# Recognition of a Bradyrhizobium putative arsenate reductase by a helical minibinder

The target was a putative arsenate reductase from Bradyrhizobium, also described as a nitrogenase-associated protein.

Target sequence: MTTVVFYEKPGCGTNARQKLMLERAGHTVTAKSLLAEPWTGERLRTFFADMPVPAWFNPASPRVKSGEIKPETIGAVAAIDLMLEDPLLIRRPLIEADGQRCAGFEREPVPSLLGRRDLDDVQGCTRPDSSTSCPEPH

Starting binder sequence: NPDDEEEIGLYLRALAELVAAGGSPETRAAIERPARRIETLLRRSPSRRAARRLRRLLRRFRQ

The two are predicted to dock like this:
Amino acid sequence: MTTVVFYEKPGCGTNARQKLMLERAGHTVTAKSLLAEPWTGERLRTFFADMPVPAWFNPASPRVKSGEIKPETIGAVAAIDLMLEDPLLIRRPLIEADGQRCAGFEREPVPSLLGRRDLDDVQGCTRPDSSTSCPEPH
Amino acid sequence: NPDDEEEIGLYLRALAELVAAGGSPETRAAIERPARRIETLLRRSPSRRAARRLRRLLRRFRQ
């Protein structure tokens, strides 16, 4: 149905399964290496939308787990500089589809892309009524 | 450090892809980042093989 650009860590099994889910939902996936992309800070930042800065980081990164990098202490400009130098710090995957961008497989547009394949196009998605634990895409 | 060894390998592969992609100004600017990251990791986790690979890739790029 649409083309999804998927920025991955090469060799990551989780990213491979995520790509398969998108393909099975009927989308064409164009995979790119997160590490080999010639990012600019401006372009990279567009994937984070209104996410708080700590959410931009990959919590499984050794530098984050060890406490070398403490995302809650880092401002937006410094975070981008760190990630341009070391893209393994970036929350994965970065996704672009239909003019929408996100960081993390749980964030829009990913649920909608997966749900469209399952084809319950009834009025509105079934909404979680409480405050969502995920920020809304904006 | 096995995490460092894995990261060095990933960044060497990324550097090789950038060098092969050729000489746009944007790509040239982007090559310096994985190179610096590899050098930082090599100070902590030395590897003669990785250091030699890095030098070869940078030589191809700078020619």
């Amino acid at each position: 149905m649409t083309t999804v650009v998927f920025y991955e860590k090469p060799g990551c099994g989780t990213n491979a399964r995520q790509k398969l889910m998108l393909e099975r939902a009927g989308h064409t996936v164009t995979a790119k290496s997160l590490l080999a992309e010639p990012w600019t800070g401006e372009r990279l930042r567009t994937f984070f939308a209104d996410m708080p800065v700590p959410a931009w980081f990959n919590p499984a990164s050794p530098r984050v787990k060890s406490g070398e990098i403490k995302p809650e202490t880092i401002g937006a400009v410094a975070a981008i500089d760190l990630m341009l130098e070391d893209p393994l710090l970036i929350r994965r995957p970065l996704i672009e589809a239909d003019g929408q961008r996100c960081a993390g497989f749980e964030r829009e547009p990913v649920p909608s892309l997966l749900g469209r394949r399952d084809l319950d196009d009834v009025q509105g998605c079934t909404r979680p009524d409480s405050s969502t634990s995920c920020p809304e895409p904006h | 450090n096995p995490d460092d060894e894995e990261e060095i390998g990933l960044y060497l592969r990324a550097l090789a892809e950038l060098v092969a992609a050729g000489g746009s100004p944007e790509t040239r600017a982007a090559i310096e980042r994985p190179a610096r990251r590899i050098e930082t990791l090599l100070r902590r986790s030395p590897s003669r093989r990785a250091a030699r690979r890095l030098r070869r890739l940078l030589r191809r790029f700078r020619q």

The site centered on two stretches of the target, Leu35 to Thr40 and Leu84 to Leu88, where nonpolar side chains lay beside the acidic Glu85 and Asp86. Lys9, Pro62 and Arg63 bordered it. The 63-residue binder met this surface with the first two of its three helices.

All structures and binding outcomes described here were predicted by computation, and none was checked by experiment. Each design was made from, and compared with, the best one so far, called the template.

## The surface around target Leu84 to Leu88

Y11F removed the hydroxyl from binder Tyr11 in helix 1, which lay against target Leu35, Asp86, Pro87 and Leu88 and hydrogen-bonded to Asp86 and the Leu88 backbone. Predicted binding was greatly reduced. The phenylalanine lost both hydrogen bonds and the Leu35 contact, and the binder shifted, breaking the salt bridge from its Arg36 to target Glu85. The hydroxyl probably held the ring in register.

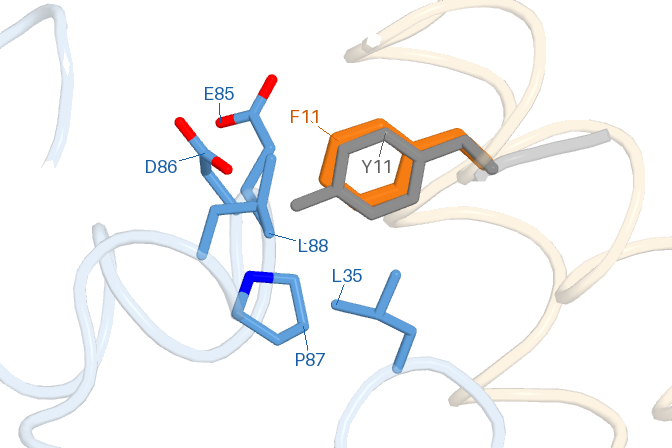
Y11F beside target Leu35, Asp86, Pro87 and Leu88, with the old side chain gray, the new one orange and target residues blue. Dashes in these pictures mark polar contacts in a single prediction; only those that persist from model to model count as bonds in the text.

E7I+R33L+R36K altered both contacting helices. Binder Glu7 had touched target Leu88, Arg33 had met Leu84 and hydrogen-bonded to the Trp39 backbone, and Arg36 had paired with Glu85. The calculation strongly disfavored this design and could not place it reliably. Leucine cannot supply arginine's hydrogen bond, which may have contributed.

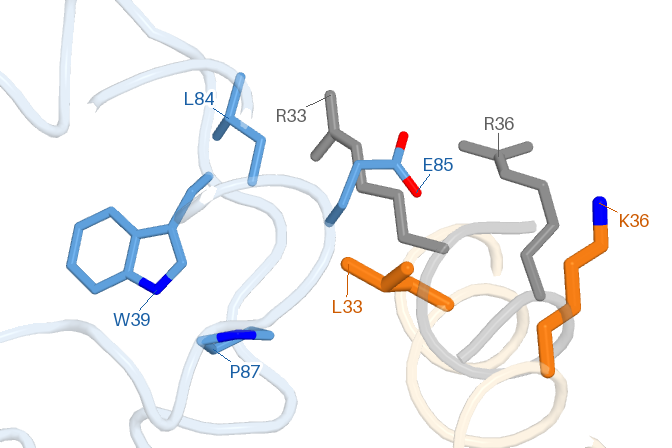
R33L and R36K near target Trp39, Leu84 and Glu85.

In N1S+E7T+R53E, only binder Glu7 had a steady contact, resting on target Leu88 close to the like charge of Asp86. The design was predicted to bind more tightly and became the template. Thr7 kept the Leu88 contact, and binder Arg33 gained one with target Glu85. Relief of charge repulsion was a plausible cause, although the accompanying substitutions at the N terminus and in helix 3 were not tested separately.

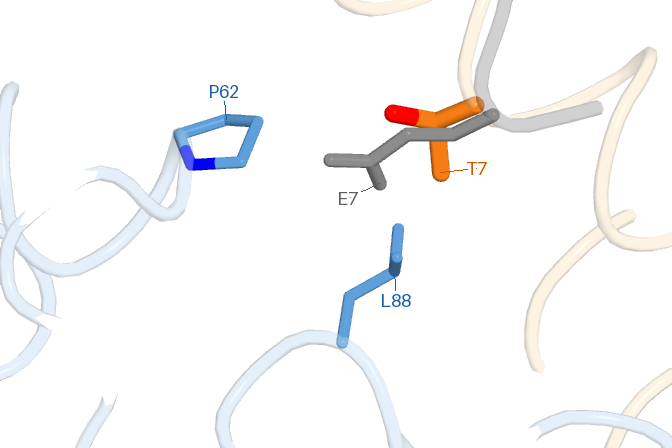
E7T with target Pro62 and Leu88.

L10Y+R13L+R33E replaced binder Leu10, which lay on target Leu35 and Leu88, Arg13, which grazed Pro10, and Arg33, the partner of the Trp39 backbone. It was far inferior by the score, and no dependable binding geometry emerged. Tyrosine may have crowded the leucine patch, while glutamate would have put a negative charge near target Glu85.

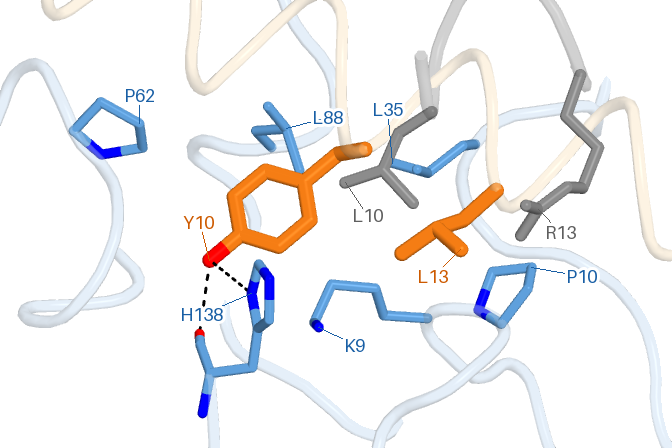
L10Y and R13L near target Pro10, Leu35 and Leu88.

## Target Pro38 and the nonpolar face of helix 1

T27V changed a helix 2 threonine that had no lasting contact with the target. Predicted binding was essentially unchanged, and the template was retained. Val27 only brushed target Pro38, apparently too lightly to matter, while binder Arg33 lost its contact with target Glu85.

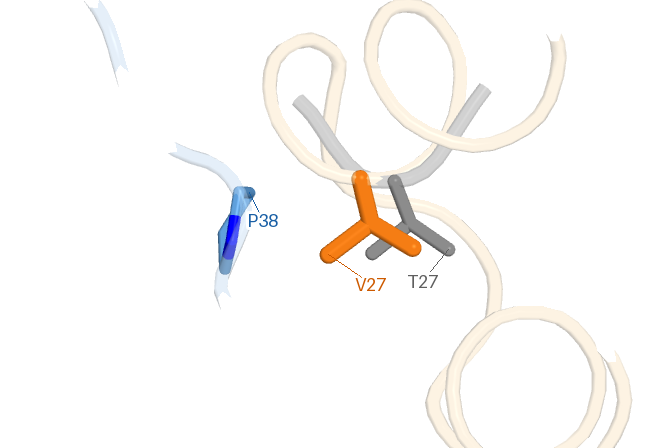
T27V beside target Pro38.

T7E+L10E+E17M ran along helix 1, where Thr7 touched target Leu88, Leu10 touched Leu35 and Leu88, and Glu17 touched Ala36. The combination was expected to hurt badly. Its position on the target was uncertain, but two new carboxylates facing a nonpolar patch near Asp86 were probably costly to bury.

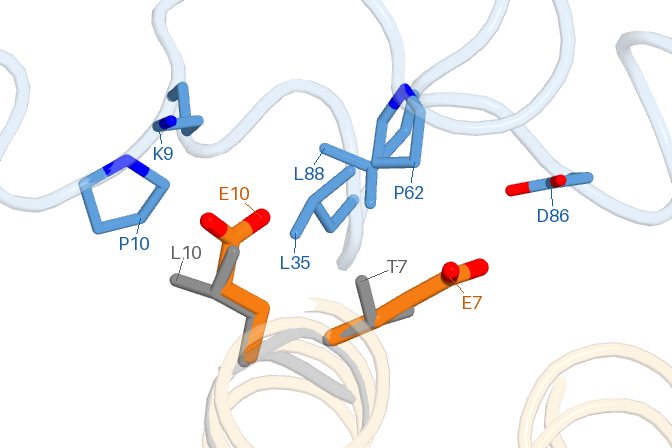
L10E and T7E, laid onto the template's pose, near target Leu35, Asp86 and Leu88.

D3M+A30M+R36G replaced binder Ala30, which sat on target Pro38, along with Asp3 and Arg36, which lightly touched Pro62 and Glu85, respectively. Much weaker binding was predicted. The methionines settled against Pro62 and Pro38, whereas Gly36 made no steady contact. Glycine may have loosened helix 2 while also removing a positive charge near the acidic patch.

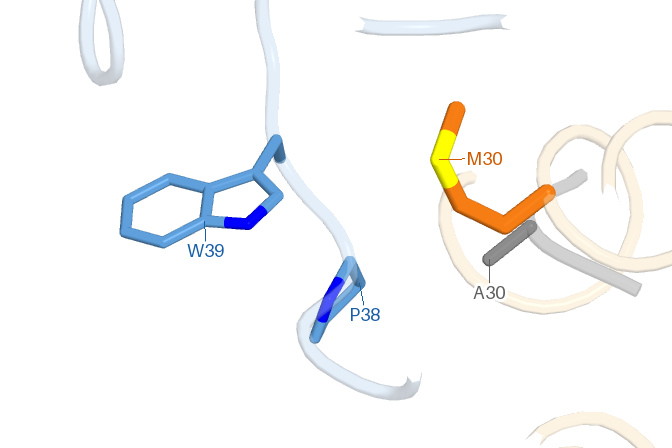
A30M with target Pro38 and Trp39.

Y11L exchanged the binder tyrosine that spanned target Leu35 and Asp86 to Leu88 for a shorter, aliphatic residue. The calculation disfavored it. Leu11 scarcely reached Pro87 and made neither hydrogen bond. Binder Leu18 and Arg37 gained contacts with target Pro38 and Glu85, which perhaps explained why the penalty was smaller than with phenylalanine.

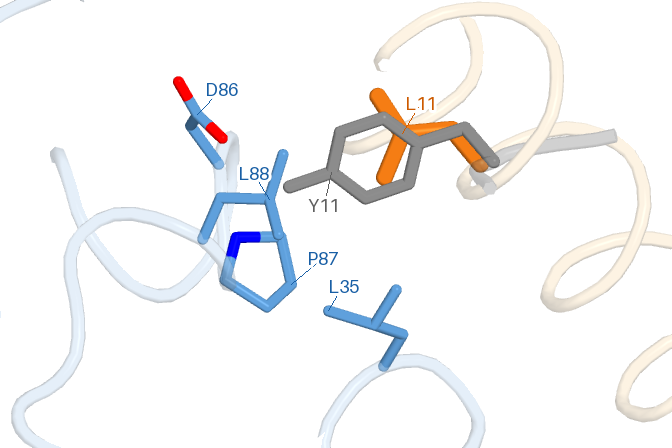
Y11L beside target Leu35, Asp86, Pro87 and Leu88.

A14V+E17D+L18K changed the helix 1 residues around target Ala36, of which Ala14 also touched Leu35. Predicted binding fell sharply, and the complex could not be modelled with confidence. Valine may have been too bulky for this close approach, and both it and aspartate suit helices less well than the residues they replaced.

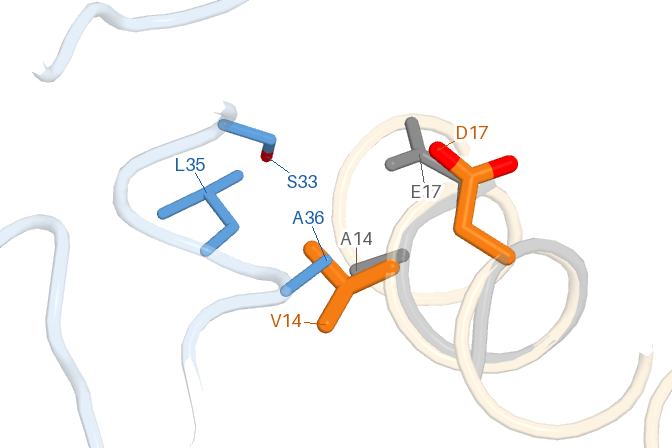
A14V and E17D, laid onto the template's pose, near target Ser33, Leu35 and Ala36.

## Helix 2 between target Pro38 and Glu85

T27V+S45T+R60E changed binder residues in helix 2, the following loop and helix 3, none in steady contact with the target. The design was superior by the score and became the template. Val27 again just grazed target Pro38, and the other two stayed clear. Since T27V alone had been neutral, the gain probably involved the other substitutions or the combination. The contacts did not explain it.

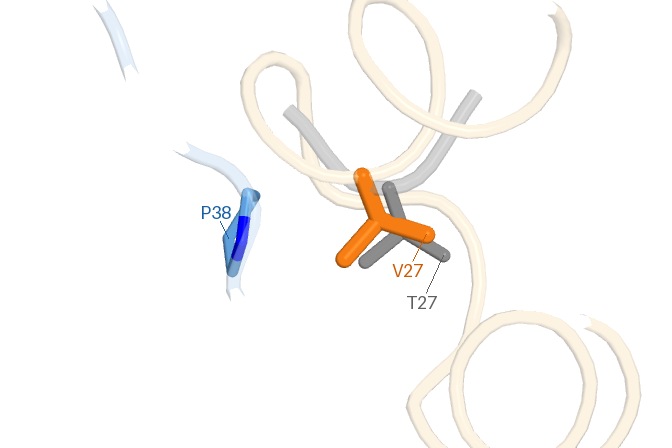
T27V next to target Pro38.

R13K+R33H+R36M replaced three binder arginines. Arg13 had skimmed target Pro10, Arg33 had bonded to the Trp39 backbone while lying on Leu84 and Glu85, and Arg36 had formed a salt bridge with Glu85. The design was predicted to bind far more weakly. His33 kept the packing but bonded to the Leu84 backbone instead, Met36 lost the salt bridge, and Lys13 had no steady partner. Reduced reach and positive charge were likely reasons.

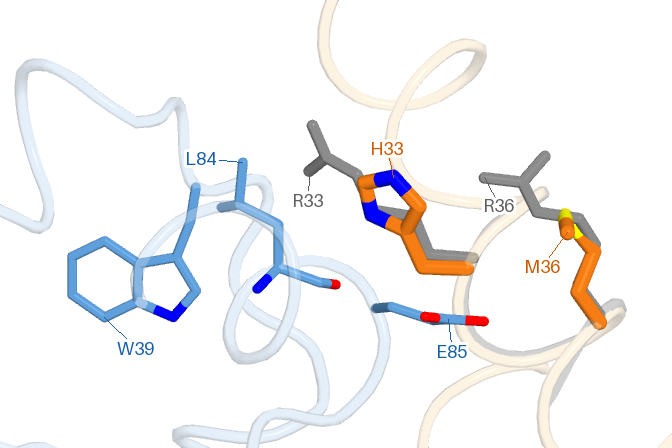
R33H and R36M with target Trp39, Leu84 and Glu85.

P34A removed a proline within helix 2 that made no steady target contact. Predicted binding improved, and the substitution was carried forward. Ala34 also stayed off the target, but binder Val27 now rested on target Pro38 in place of Glu26, and Arg33 added a hydrogen bond to the Leu84 backbone. Proline interrupts helical hydrogen bonding, so alanine probably allowed a more regular helix that positioned its neighbors better.

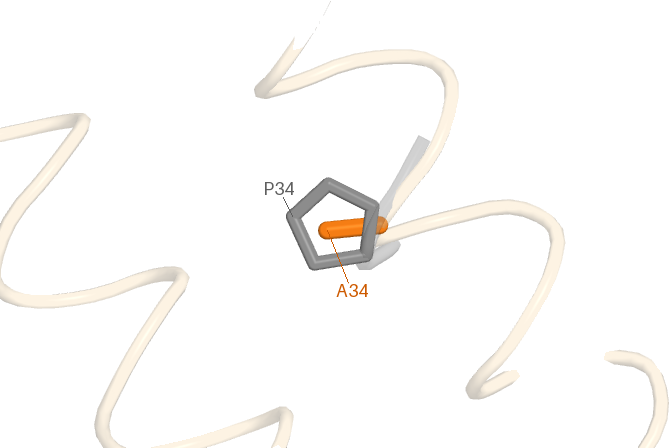
P34A, with no target residue close enough to be drawn.

T7Q+A30R+A34I enlarged binder Thr7, on target Leu88, Ala30, on Pro38, and the noncontacting Ala34. The result was inferior by the score. Gln7 kept its contact, Ile34 brushed target Leu35, and Arg30 lay on Glu37 and Pro38 and bonded to the Leu84 backbone. Binder Arg33, however, lost both backbone hydrogen bonds, suggesting that the new arginine had displaced it.

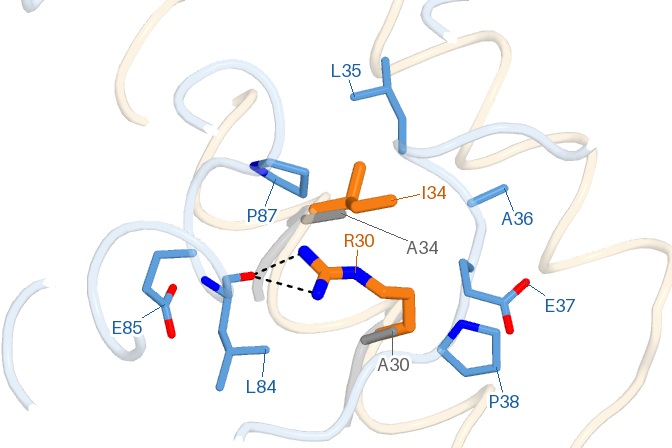
A30R and A34I near target Leu35, Glu37, Pro38 and Leu84.

## Both helices around target Asp86

T7E+E17P+L54F replaced binder Thr7 and Glu17, which touched target Leu88 and Ala36, and Leu54, outside the interface in helix 3. The calculation heavily disfavored it. Glu7 again sat near the like charge of target Asp86, Pro17 hardly reached Ala36, and Phe54 made no steady contact. Binder Tyr11 lost its packing against Asp86 and its bond to the Leu88 backbone. Repulsion, a proline-distorted helix or both could have unseated it.

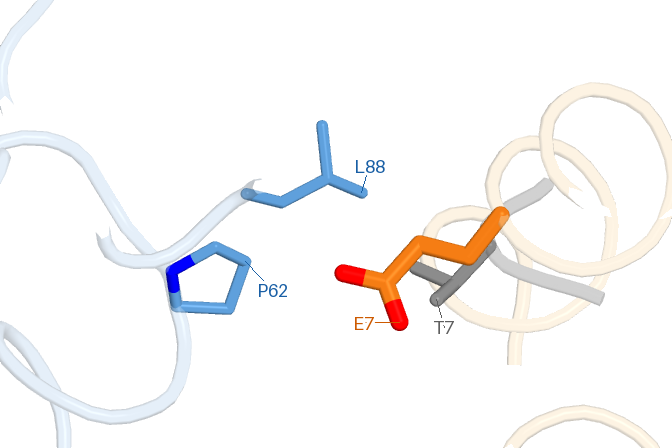
T7E with target Pro62 and Leu88.

V27M+R33L+R37H changed binder Val27, on target Pro38, Arg33, bonded to the Trp39 and Leu84 backbones, and Arg37, which formed a salt bridge with Asp86 despite lying against Arg63. Predicted binding was much reduced, with no trustworthy placement of the binder. Losing both arginines probably stripped helix 2 of its main polar anchors.

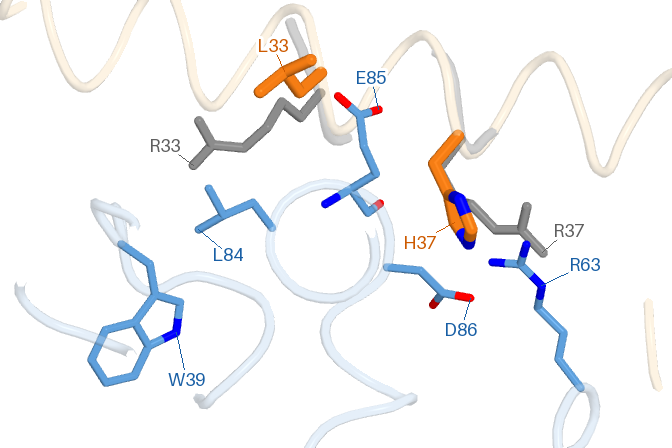
R37H and R33L, laid onto the template's pose, near target Trp39, Arg63, Leu84 and Asp86.

L18Y+E26K+R37K replaced binder Leu18, on target Ala36, Glu26, which skimmed Pro38 and Thr40, and Arg37, paired with Asp86. These substitutions were expected to hurt greatly. The binder adopted a different pose, with Tyr18 making the contacts formerly held by Tyr11, Lys37 pairing with target Glu68, and Lys26 grazing Trp39, Leu84 and Glu85. The second tyrosine may have competed for the same site and drawn the binder out of register.

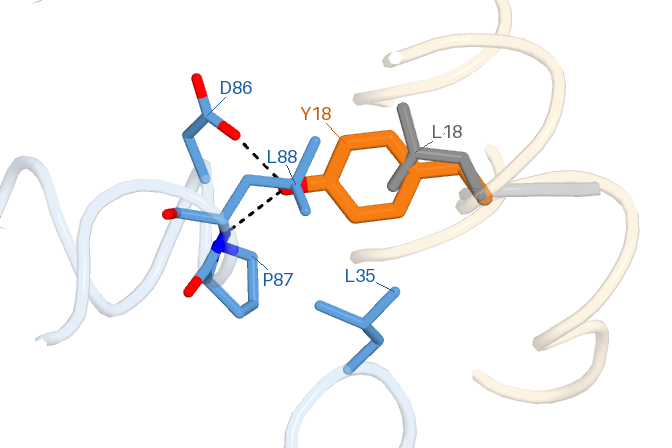
L18Y with target Leu35, Asp86, Pro87 and Leu88, the old binder laid onto the new pose.

## The interface as a whole

The best design was the template produced by P34A, carrying N1S+E7T+T27V+P34A+S45T+R53E+R60E. It was predicted to bind far more tightly than the starting binder, and its interface was modelled with confidence.

Final binder sequence: SPDDEETIGLYLRALAELVAAGGSPEVRAAIERAARRIETLLRRTPSRRAARELRRLLREFRQ

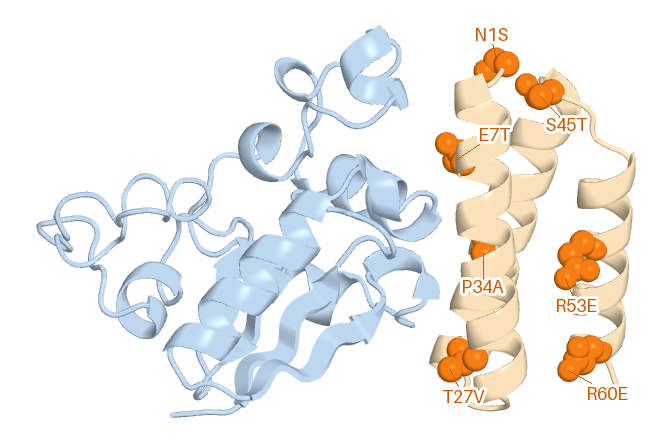
The final complex, with the target pale blue, the binder pale orange and side chains that differ from the start as orange spheres.

The clearest preferences came from single substitutions. The predictions favored tyrosine at binder position 11, with its ring on the target's leucine and proline surface and its hydroxyl bonded to Asp86 and the Leu88 backbone. They also favored alanine over proline at position 34.

Combined substitutions supported the rest less directly. On helix 1, the predictions favored a small neutral residue at 7 and leucine at 10 against target Leu88, with Ala14 and Leu18 over Ala36. On helix 2, they favored compact residues facing target Pro38 and arginines at 33, 36 and 37, reaching the Trp39 and Leu84 backbones, Glu85 and Asp86, respectively. They argued against acidic side chains near target Glu85 and Asp86, proline or glycine within the contacting helices, and large residues that could compete with binder Tyr11 or Arg33 for their partners.